Interviewer: How does an antibody grip a helical surface where long, positively charged side chains alternate with aromatic and greasy ones, next to an acidic tail? That is the problem posed by this target, a DNA binding HTH domain-containing protein from a Gammaproteobacteria bacterium.

The target is: MSKVVPPVPTVAEFPINFKQSVQDYEVGLIKNALAASQFNQKKTAEALGVTYHQLRGLLKKYDLLDND

The starting antibody Fv, numbered sequentially along each chain, is: VH: EVQLVESGAEVKKPGASVKVSCKASGYTFTDYEIHWVRQAPGQRLEWMGWIVPEVDNKKYSQKFQDRVTITRDTSASTAYMELSSLRSEDTAIYYCARFPYYPYDPNYPPDAYGQVYWGQGTLVTVSS VL: QSALTQPASVSGSPGQSITISCTGTSSNIGGIYYVSWFQQHPGKAPKLMLYDDSKRPSGVSSRFSGSKSGNTASLTISGLQAEDEADYYCSSEAGGNTDVFGGGTKLTVL

Here is the predicted structure of the unmutated complex.
């Protein structure tokens, strides 16, 4: 019952677009938090640990304000 | 010393288009929204639209949506507003303004100073 | 059309306090959105006097204060001075990624 040395970490498929990958992850977090907060933007900001103004800026940047 | 410098006054005929430029300096152009607001003589301020220069994302007022195009050139730190199919009621002063944008950066907490910086305004006169 | 209603004019004497109202709807002022107030002297670009309903930018006198209740925001100027004579505009973000201005209020200092 010995644990084998863990395999080499799985390498992502490089090359990637680093900026786009980070942006895609941020968008995913924001969308999930919006849905979990029933699209209440102040609650969404709280869930993401950002200020309301930071959230509004991100929503404008990523074109996510059209859910009104 | 944030500064927005707009292009010079223009005289246009009905049916023409106008493109106003707004050159930014004294800050990182891509970090802040640019808004376009106009004011006809003796009239109230009218919001026309905004742009997020970093990603070229933009929104327009429903009133102007059919005729306005807002663009930017990040290498020149310049925003543009083009209004087509001009009419006499489009005679106004056109302002660009840098509104607060609160970038998320865990190493630099947001600084909500609430400052809005305006261009000097561009008079566009539409007459036949 | 403006979704924010302001009185067309208000007046006061030096030293008085005056209040300018800005009434919107649940889709702007009455919702989650913050109200800003702008001062505009003739021939000049607007100047931000209040943001986030009641916060003052650096360099703005504490004589300017703001509040919001329901669908109505208010700008109060205490200790009225001659240089306060100007047009005042409220603004709010609105649903659909848009902004909206009030119709403006001319303040006359008598």
């Amino acid at each position: 019952m010995s644990k084998v040395v863990p395999p080499v970490p799985t390498v992502a498929e490089f090359p990637i677009n680093f900026k786009q990958s980070v942006q895609d992850y941020e968008v995913g977090l924001i969308k999930n938090a919006l849905a979990a907060s029933q699209f209440n933007q102040k609650k969404t900001a709280e869930a993401l640990g950002v200020t309301y103004h930071q959230l509004r800026g991100l929503l404008k940047k990523y074109d996510l304000l059209d859910n009104d | 010393e944030v500064q927005l410098v707009e292009s010079g006054a223009e005289v246009k005929k009905p049916g023409a288009s106008v493109k106003v430029s707004c050159k930014a300096s004294g800050y990182t152009f891509t970090d802040y929204e640019i808004h376009w607001v106009r004011q006809a003589p003796g009239q109230r301020l009218e919001w026309m639209g905004w742009i997020v220069p970093e990603v070229d994302n933009k929104k327009y007022s429903q009133k102007f949506q059919d005729r306005v195009t807002i663009t930017r050139d990040t290498s020149a730190s310049t925003a543009y507003m083009e209004l087509s199919s001009l009419r006499s009621e489009d005679t106004a002063i056109y302002y660009c303004a840098r509104f607060p944008y609160y970038p998320y950066d865990p190493n630099y907490p947001p600084d909500a100073y609430g400052q809005v910086y305006w261009g000097q305004g561009t008079l566009v006169t539409v007459s036949s | 059309q403006s979704a924010l209603t302001q009185p067309a004019s208000v007046s006061g004497s030096p030293g008085q306090s005056i209040t300018i109202s800005c009434t919107g709807t649940s889709s702007n002022i009455g919702g989650i959105y913050y109200v800003s107030w702008f001062q505009q002297h003739p021939g000049k670009a607007p100047k931000l006097m209040l943001y986030d309903d009641s916060k003052r930018p650096s360099g703005v006198s504490s004589r300017f204060s703001g509040s919001k209740s329901g669908n109505t925001a208010s700008l109060t100027i205490s200790g009225l001075q001659a240089e306060d004579e100007a047009d005042y505009y409220c603004s709010s973000e609105a649903g659909g990624n848009t902004d909206v201005f009030g119709g403006g209020t001319k303040l006359t200092v008598l």

Designer: Charge and shape both need matching. All structures and binding effects here come from computation rather than measurement. Each round makes swaps in the best design so far, the incumbent, and is judged against it.

Interviewer: What does heavy-chain N57K do?

Designer: N57, in CDR-H2, hydrogen-bonds to the backbone of target K60 and rests against D63. The swap is predicted to be neutral, so the incumbent stays. Lysine still meets target D63 but drops the hydrogen bond, which seems dispensable in this setting.

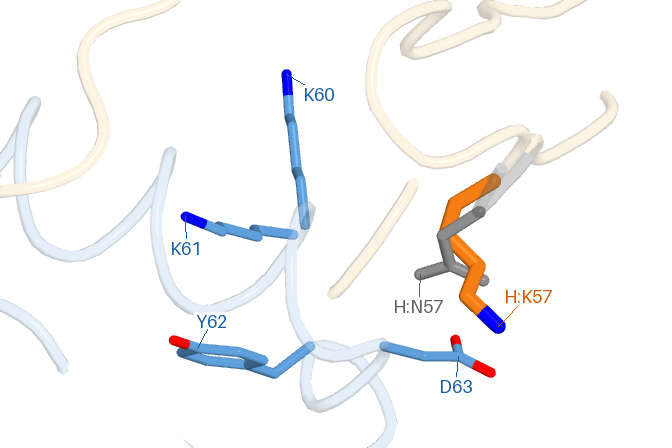
Heavy-chain N57K, with the old side chain gray, the new one orange and target K60, K61, Y62 and D63 blue. These views use one predicted model apiece and draw its polar contacts as dashes; the text goes by what most predictions agree on, which may be fewer bonds.

Interviewer: And light-chain G95Q+N97W, in CDR-L3?

Designer: G95 grazes target D68, while N97 touches target L65 and hydrogen-bonds to D66. The pair is neutral in the prediction and is not kept. Glutamine finds no lasting partner, and tryptophan covers target R56, L59 and K60. Heavy-chain V52 loses target K60, perhaps offsetting that gain.

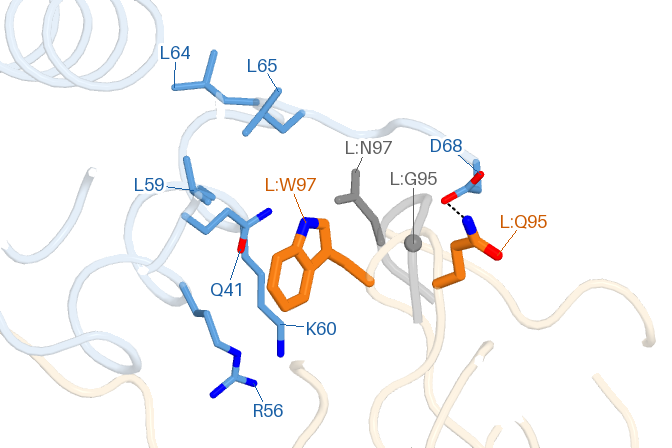
Light-chain G95Q+N97W with target R56, L59, K60, L65 and D68.

Interviewer: What about heavy-chain P103G + light-chain G96R?

Designer: P103, in CDR-H3, only brushes target Q54, and the backbone of G96 hydrogen-bonds to target D68. Predicted binding is essentially unchanged, and the incumbent stands. Glycine remains marginal, while arginine exchanges the hydrogen bond for contact with target D66, possibly an even trade.

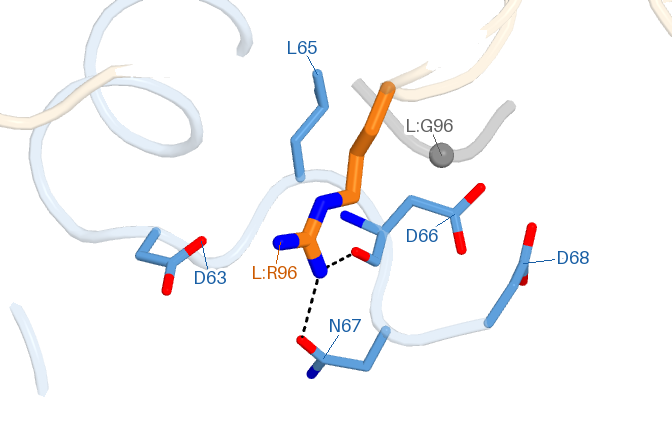
Light-chain G96R with target D66, N67 and D68.

Interviewer: How does light-chain I32Y+G95K fare?

Designer: I32, in CDR-L1, lies against target Q41 and K42, and G95 skims target D68. This is a far better predicted binder and becomes the incumbent. Tyrosine spreads over target N40, Q41, K42 and Y52, hydrogen-bonding to D66 and, through its backbone, to K42. The new lysine only grazes the acidic tail. Light-chain E93 also gains contact with target Y52, and light-chain N97 bonds to the backbone of target L64. The broad ring looks important, though lysine's charge may contribute and the swaps are not separated.

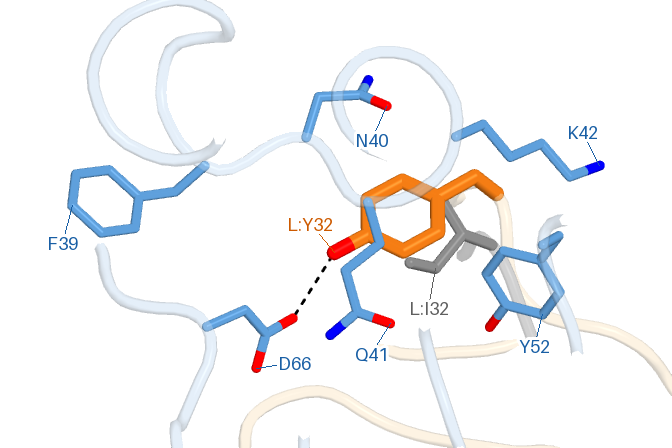
Light-chain I32Y with target N40, Q41, K42, Y52 and D66.

Interviewer: What happens with heavy-chain V52P?

Designer: V52, in CDR-H2, leans on target K60. Proline is predicted to be strongly deleterious and is dropped. No reliable bound arrangement emerges, so contacts cannot explain it, but proline may distort the backbone supporting this loop.

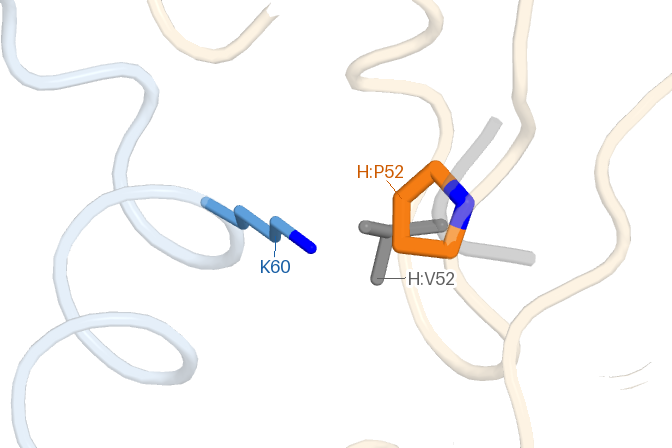
Heavy-chain V52P with target K60.

Interviewer: And heavy-chain Y104P + light-chain D52P?

Designer: Y104, in CDR-H3, contacts target Q54 and L58. D52, in CDR-L2, touches and hydrogen-bonds to target H53. The result is a far poorer predicted binder, so the incumbent holds. Its placement on the target is uncertain; either proline could remove useful contacts or bend a loop.

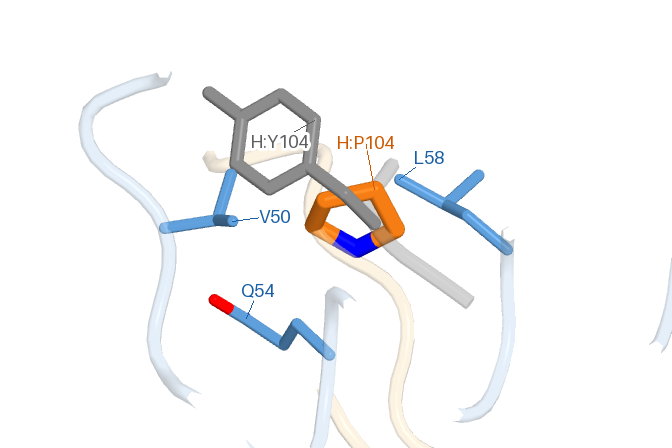
Heavy-chain Y104P with target V50, Q54 and L58.

Interviewer: What does heavy-chain P103D do?

Designer: In this incumbent, P103 nestles against target G57, L58 and K61. The swap is predicted to be deleterious and is set aside. Aspartate makes no persistent contact, suggesting that a charged group replaces the compact, nonpolar ring poorly.

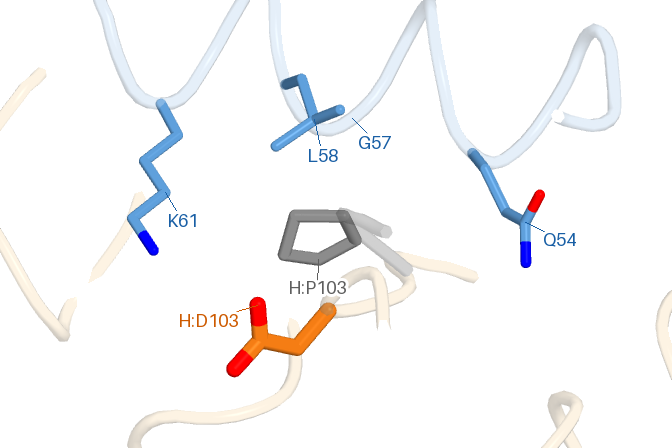
Heavy-chain P103D with target Q54, G57, L58 and K61.

Interviewer: How about heavy-chain Y104I + light-chain D52T?

Designer: Y104 rests on target Q54 and L58, and D52 engages target H53. Together the swaps give a much poorer predicted binder, and neither is kept. Isoleucine touches target V50 and Q54, while threonine retains the hydrogen bond to target H53 without the packing. Heavy-chain N57 loses its bond to target K60, and light-chain Y32 loses target Y52, so the fit may loosen across both chains.

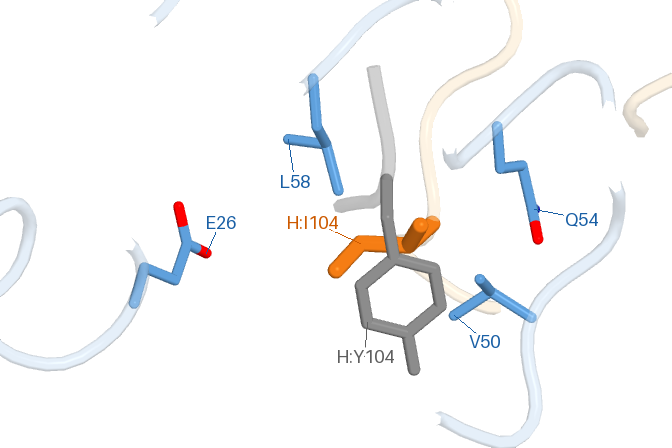
Heavy-chain Y104I with target E26, V50, Q54 and L58.

Interviewer: What comes of heavy-chain N57S?

Designer: N57 now hydrogen-bonds to the backbones of target K60 and K61. Serine is predicted to be beneficial and joins the incumbent. It keeps both bonds, while heavy-chain Y104 gains packing with target K61 and hydrogen bonds to K61 and Y62. The shorter side chain may let the neighbouring loops settle more snugly.

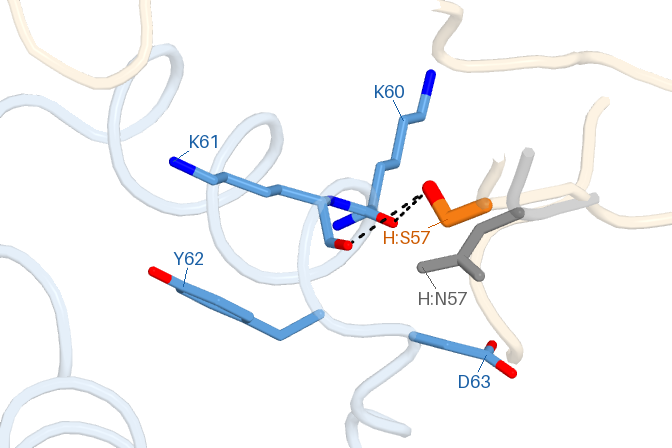
Heavy-chain N57S with target K60, K61, Y62 and D63.

Interviewer: And heavy-chain P103D on this background?

Designer: P103 sits against target G57 and L58, with a hydrogen bond from its backbone to Q54. Here the swap is predicted to be strongly deleterious, and proline stays. Aspartate forms a salt bridge with target K61, but heavy-chain S57 and Y104 lose their bonds to that lysine. The new pairing apparently costs more than it supplies.

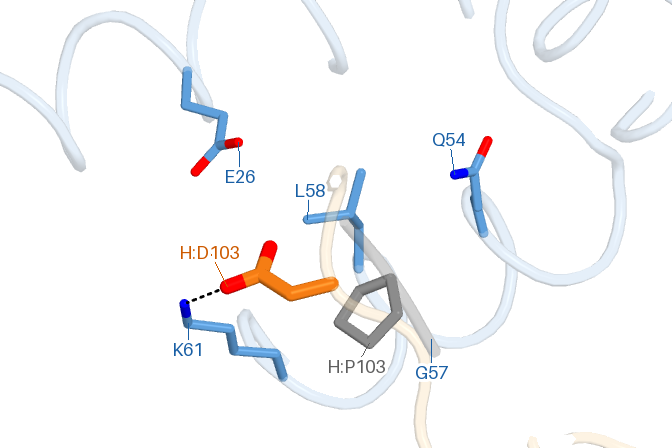
Heavy-chain P103D with target E26, Q54, G57, L58 and K61.

Interviewer: What about heavy-chain Y113R + light-chain E93D?

Designer: Y113, in CDR-H3, touches target H53. E93, in CDR-L3, contacts target Y52 and R56, hydrogen-bonding to the former. This is a poorer predicted binder and is not carried forward. Arginine adds a hydrogen bond to target H53, and aspartate gains a salt bridge to R56 but stops packing against Y52. Heavy-chain P103 also leaves target G57 and L58, so lost packing may outweigh the gains.

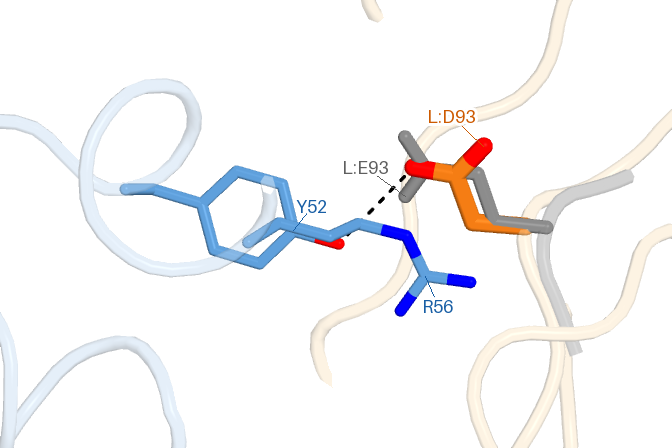
Light-chain E93D with target Y52 and R56.

Interviewer: How does heavy-chain Y101P fare?

Designer: Y101, in CDR-H3, covers target G57 and K61. A strongly deleterious effect is predicted, leaving the incumbent in place. Proline has no stable contact, and heavy-chain Y104 loses its bonds to target E26 and K61. A glycine leaves an open patch on a helix, which the tyrosine ring probably fills.

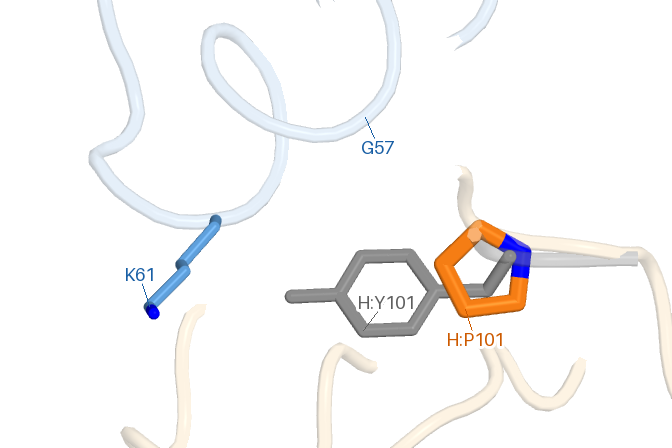
Heavy-chain Y101P with target G57 and K61.

Interviewer: And heavy-chain Y101Q + light-chain E93D?

Designer: Y101 lies over target G57 and K61, and E93 meets target Y52 and R56. The variant is a far poorer predicted binder and is discarded. Glutamine merely brushes target G57 and K60. Aspartate again pairs with target R56, but heavy-chain K59 loses its salt bridge to target D63. That fits a need for the ring, although the light-chain swap may share the blame.

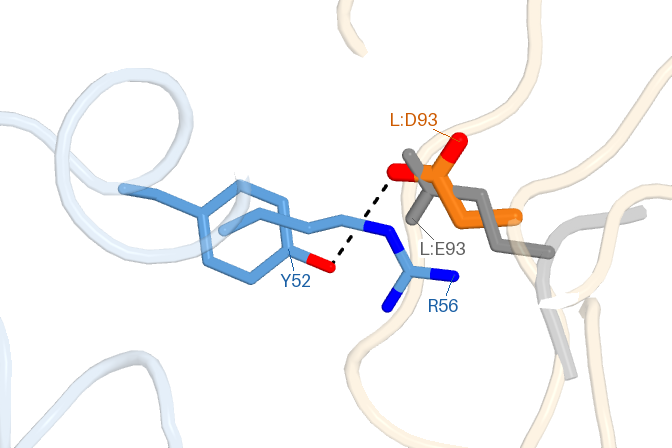
Light-chain E93D beside target Y52 and R56.

Interviewer: What does heavy-chain P103N do?

Designer: P103 has its backbone bond to target Q54 and its contacts with G57 and L58. Asparagine is predicted to be deleterious, so proline remains. It finds no steady partner, and heavy-chain Y104 loses bonds to target E26 and K61. Since asparagine is uncharged, proline's shape or stiffness probably matters here.

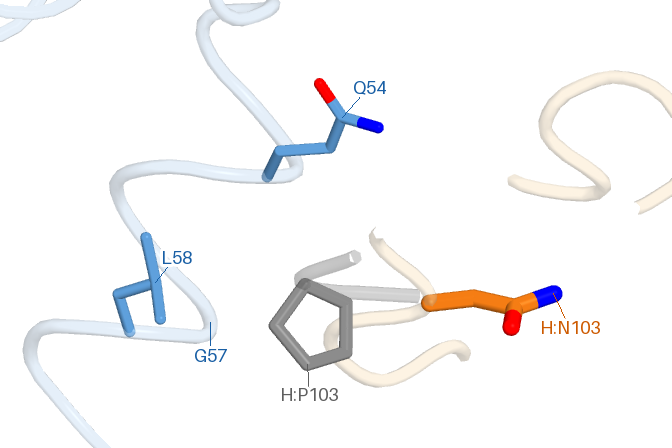
Heavy-chain P103N with target Q54, G57 and L58.

Interviewer: How about heavy-chain V55D?

Designer: V55, in CDR-H2, presses against target K61. The swap makes a far poorer predicted binder and is rejected. There is no dependable model of the complex. Lysine has a long hydrocarbon stem, which may suit valine better than a carboxylate.

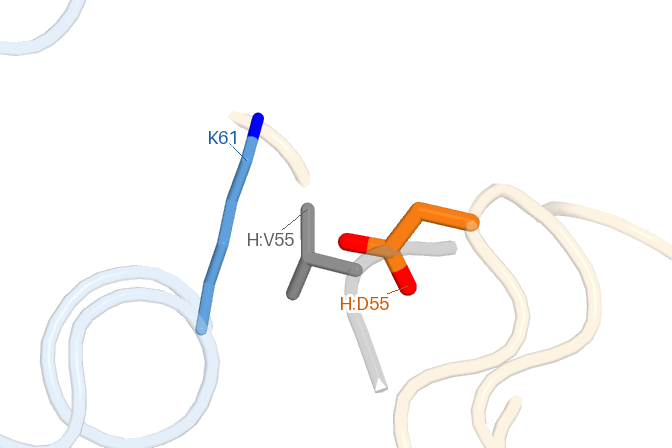
Heavy-chain V55D with target K61.

Interviewer: What happens with heavy-chain V55I + light-chain Y33R?

Designer: V55 touches target K61, and Y33, in CDR-L1, hydrogen-bonds to target D66. The pair is predicted to be strongly deleterious, and the incumbent stays. Isoleucine reaches target K61 and Y62, and arginine forms salt bridges with D66 and D68. However, heavy-chain P103 loses target G57 and L58, and heavy-chain Y104 loses packing with target E26. Either swap may shift CDR-H3 off its seat.

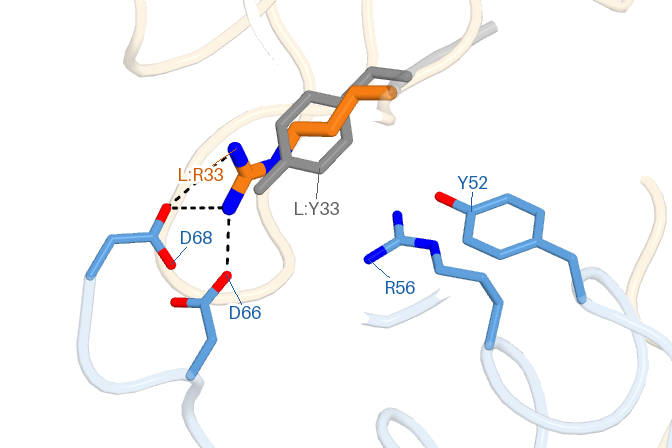
Light-chain Y33R with target Y52, R56, D66 and D68.

Interviewer: And heavy-chain V55D+S57N?

Designer: V55 rests on target K61, while S57 bonds to the backbones of target K60 and K61. This is a much poorer predicted binder and is not adopted. No trustworthy pose results. Aspartate alone already has that effect, so it could be enough without the return to asparagine.

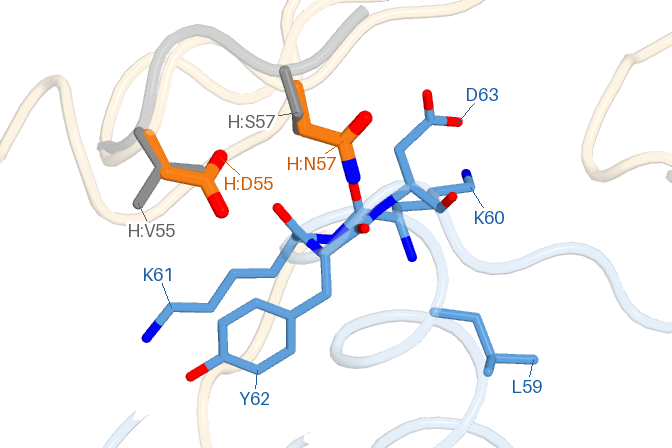
Heavy-chain V55D+S57N laid onto the incumbent's pose, with target K60, K61, Y62 and D63.

Interviewer: What about heavy-chain Y104N + light-chain N97F?

Designer: Y104 hydrogen-bonds to target E26, K61 and Y62 and lies against E26, L58 and K61. N97 bonds to the backbone of target L64. The combination is predicted to be beneficial and becomes the incumbent. The new asparagine makes only glancing contacts, whereas phenylalanine settles among target R56, L59, K60, L65 and D68. Heavy-chain W50 gains target L65, though some polar links disappear, including the salt bridge from heavy-chain K59 to target D63. Burying the phenyl ring may repay those losses, but neither swap is tested alone.

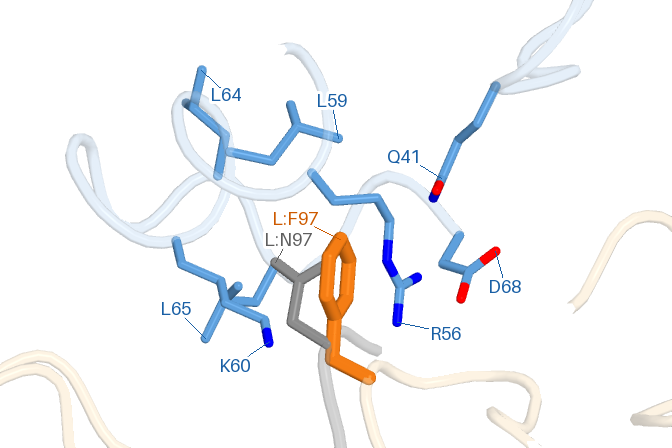
Light-chain N97F with target R56, L59, K60, L65 and D68.

Interviewer: Which design is best overall?

Designer: That one, carrying heavy-chain N57S+Y104N and light-chain I32Y+G95K+N97F. It is a far better predicted binder than the start, with a confidently modelled interface.

Its sequence is: VH: EVQLVESGAEVKKPGASVKVSCKASGYTFTDYEIHWVRQAPGQRLEWMGWIVPEVDSKKYSQKFQDRVTITRDTSASTAYMELSSLRSEDTAIYYCARFPYYPNDPNYPPDAYGQVYWGQGTLVTVSS VL: QSALTQPASVSGSPGQSITISCTGTSSNIGGYYYVSWFQQHPGKAPKLMLYDDSKRPSGVSSRFSGSKSGNTASLTISGLQAEDEADYYCSSEAKGFTDVFGGGTKLTVL

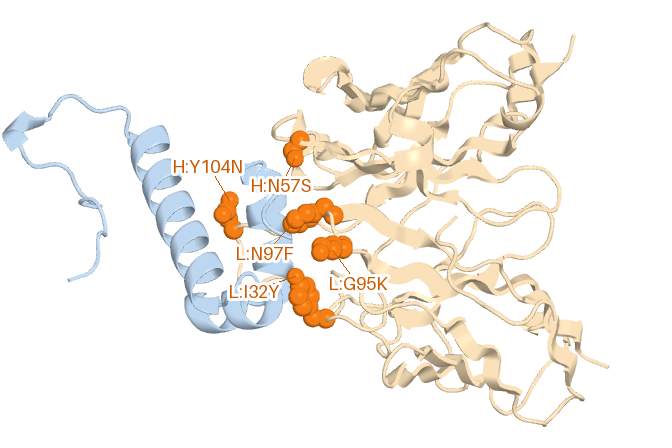
The whole final complex, with the target pale blue, the binder pale orange and side chains that differ from the start as orange spheres.

Interviewer: So what does this target want from a binder?

Designer: The predictions favor close packing along the target helix from Y52 to K61. On the heavy-chain side, that means an aromatic Y101 and a compact P103 over target G57, with nonpolar W50, V52 and V55 against target K60 and K61. Heavy-chain E33 and E54 pair with those lysines, and a small, polar S57 bonds to the target backbone.

On the light-chain side, the favored design places Y32 across target N40 to K42, Y34 and D52 at target H53, and E93 at target Y52. Light-chain Y33, K95 and G96 meet target D68, and light-chain F97 fills the patch around target L59 and L65. The rings at light-chain 32 and 97 each arrive with a second swap, and tryptophan at 97 belongs to a neutral pair, so aromatic bulk is no guarantee.

The predictions argue against new prolines in the contact loops, and against giving up existing packing for charge. Variants here repeatedly gain a salt bridge yet are poorer predicted binders, so a new charge pair is worth seeking only if CDR-H3 keeps its fit against the helix.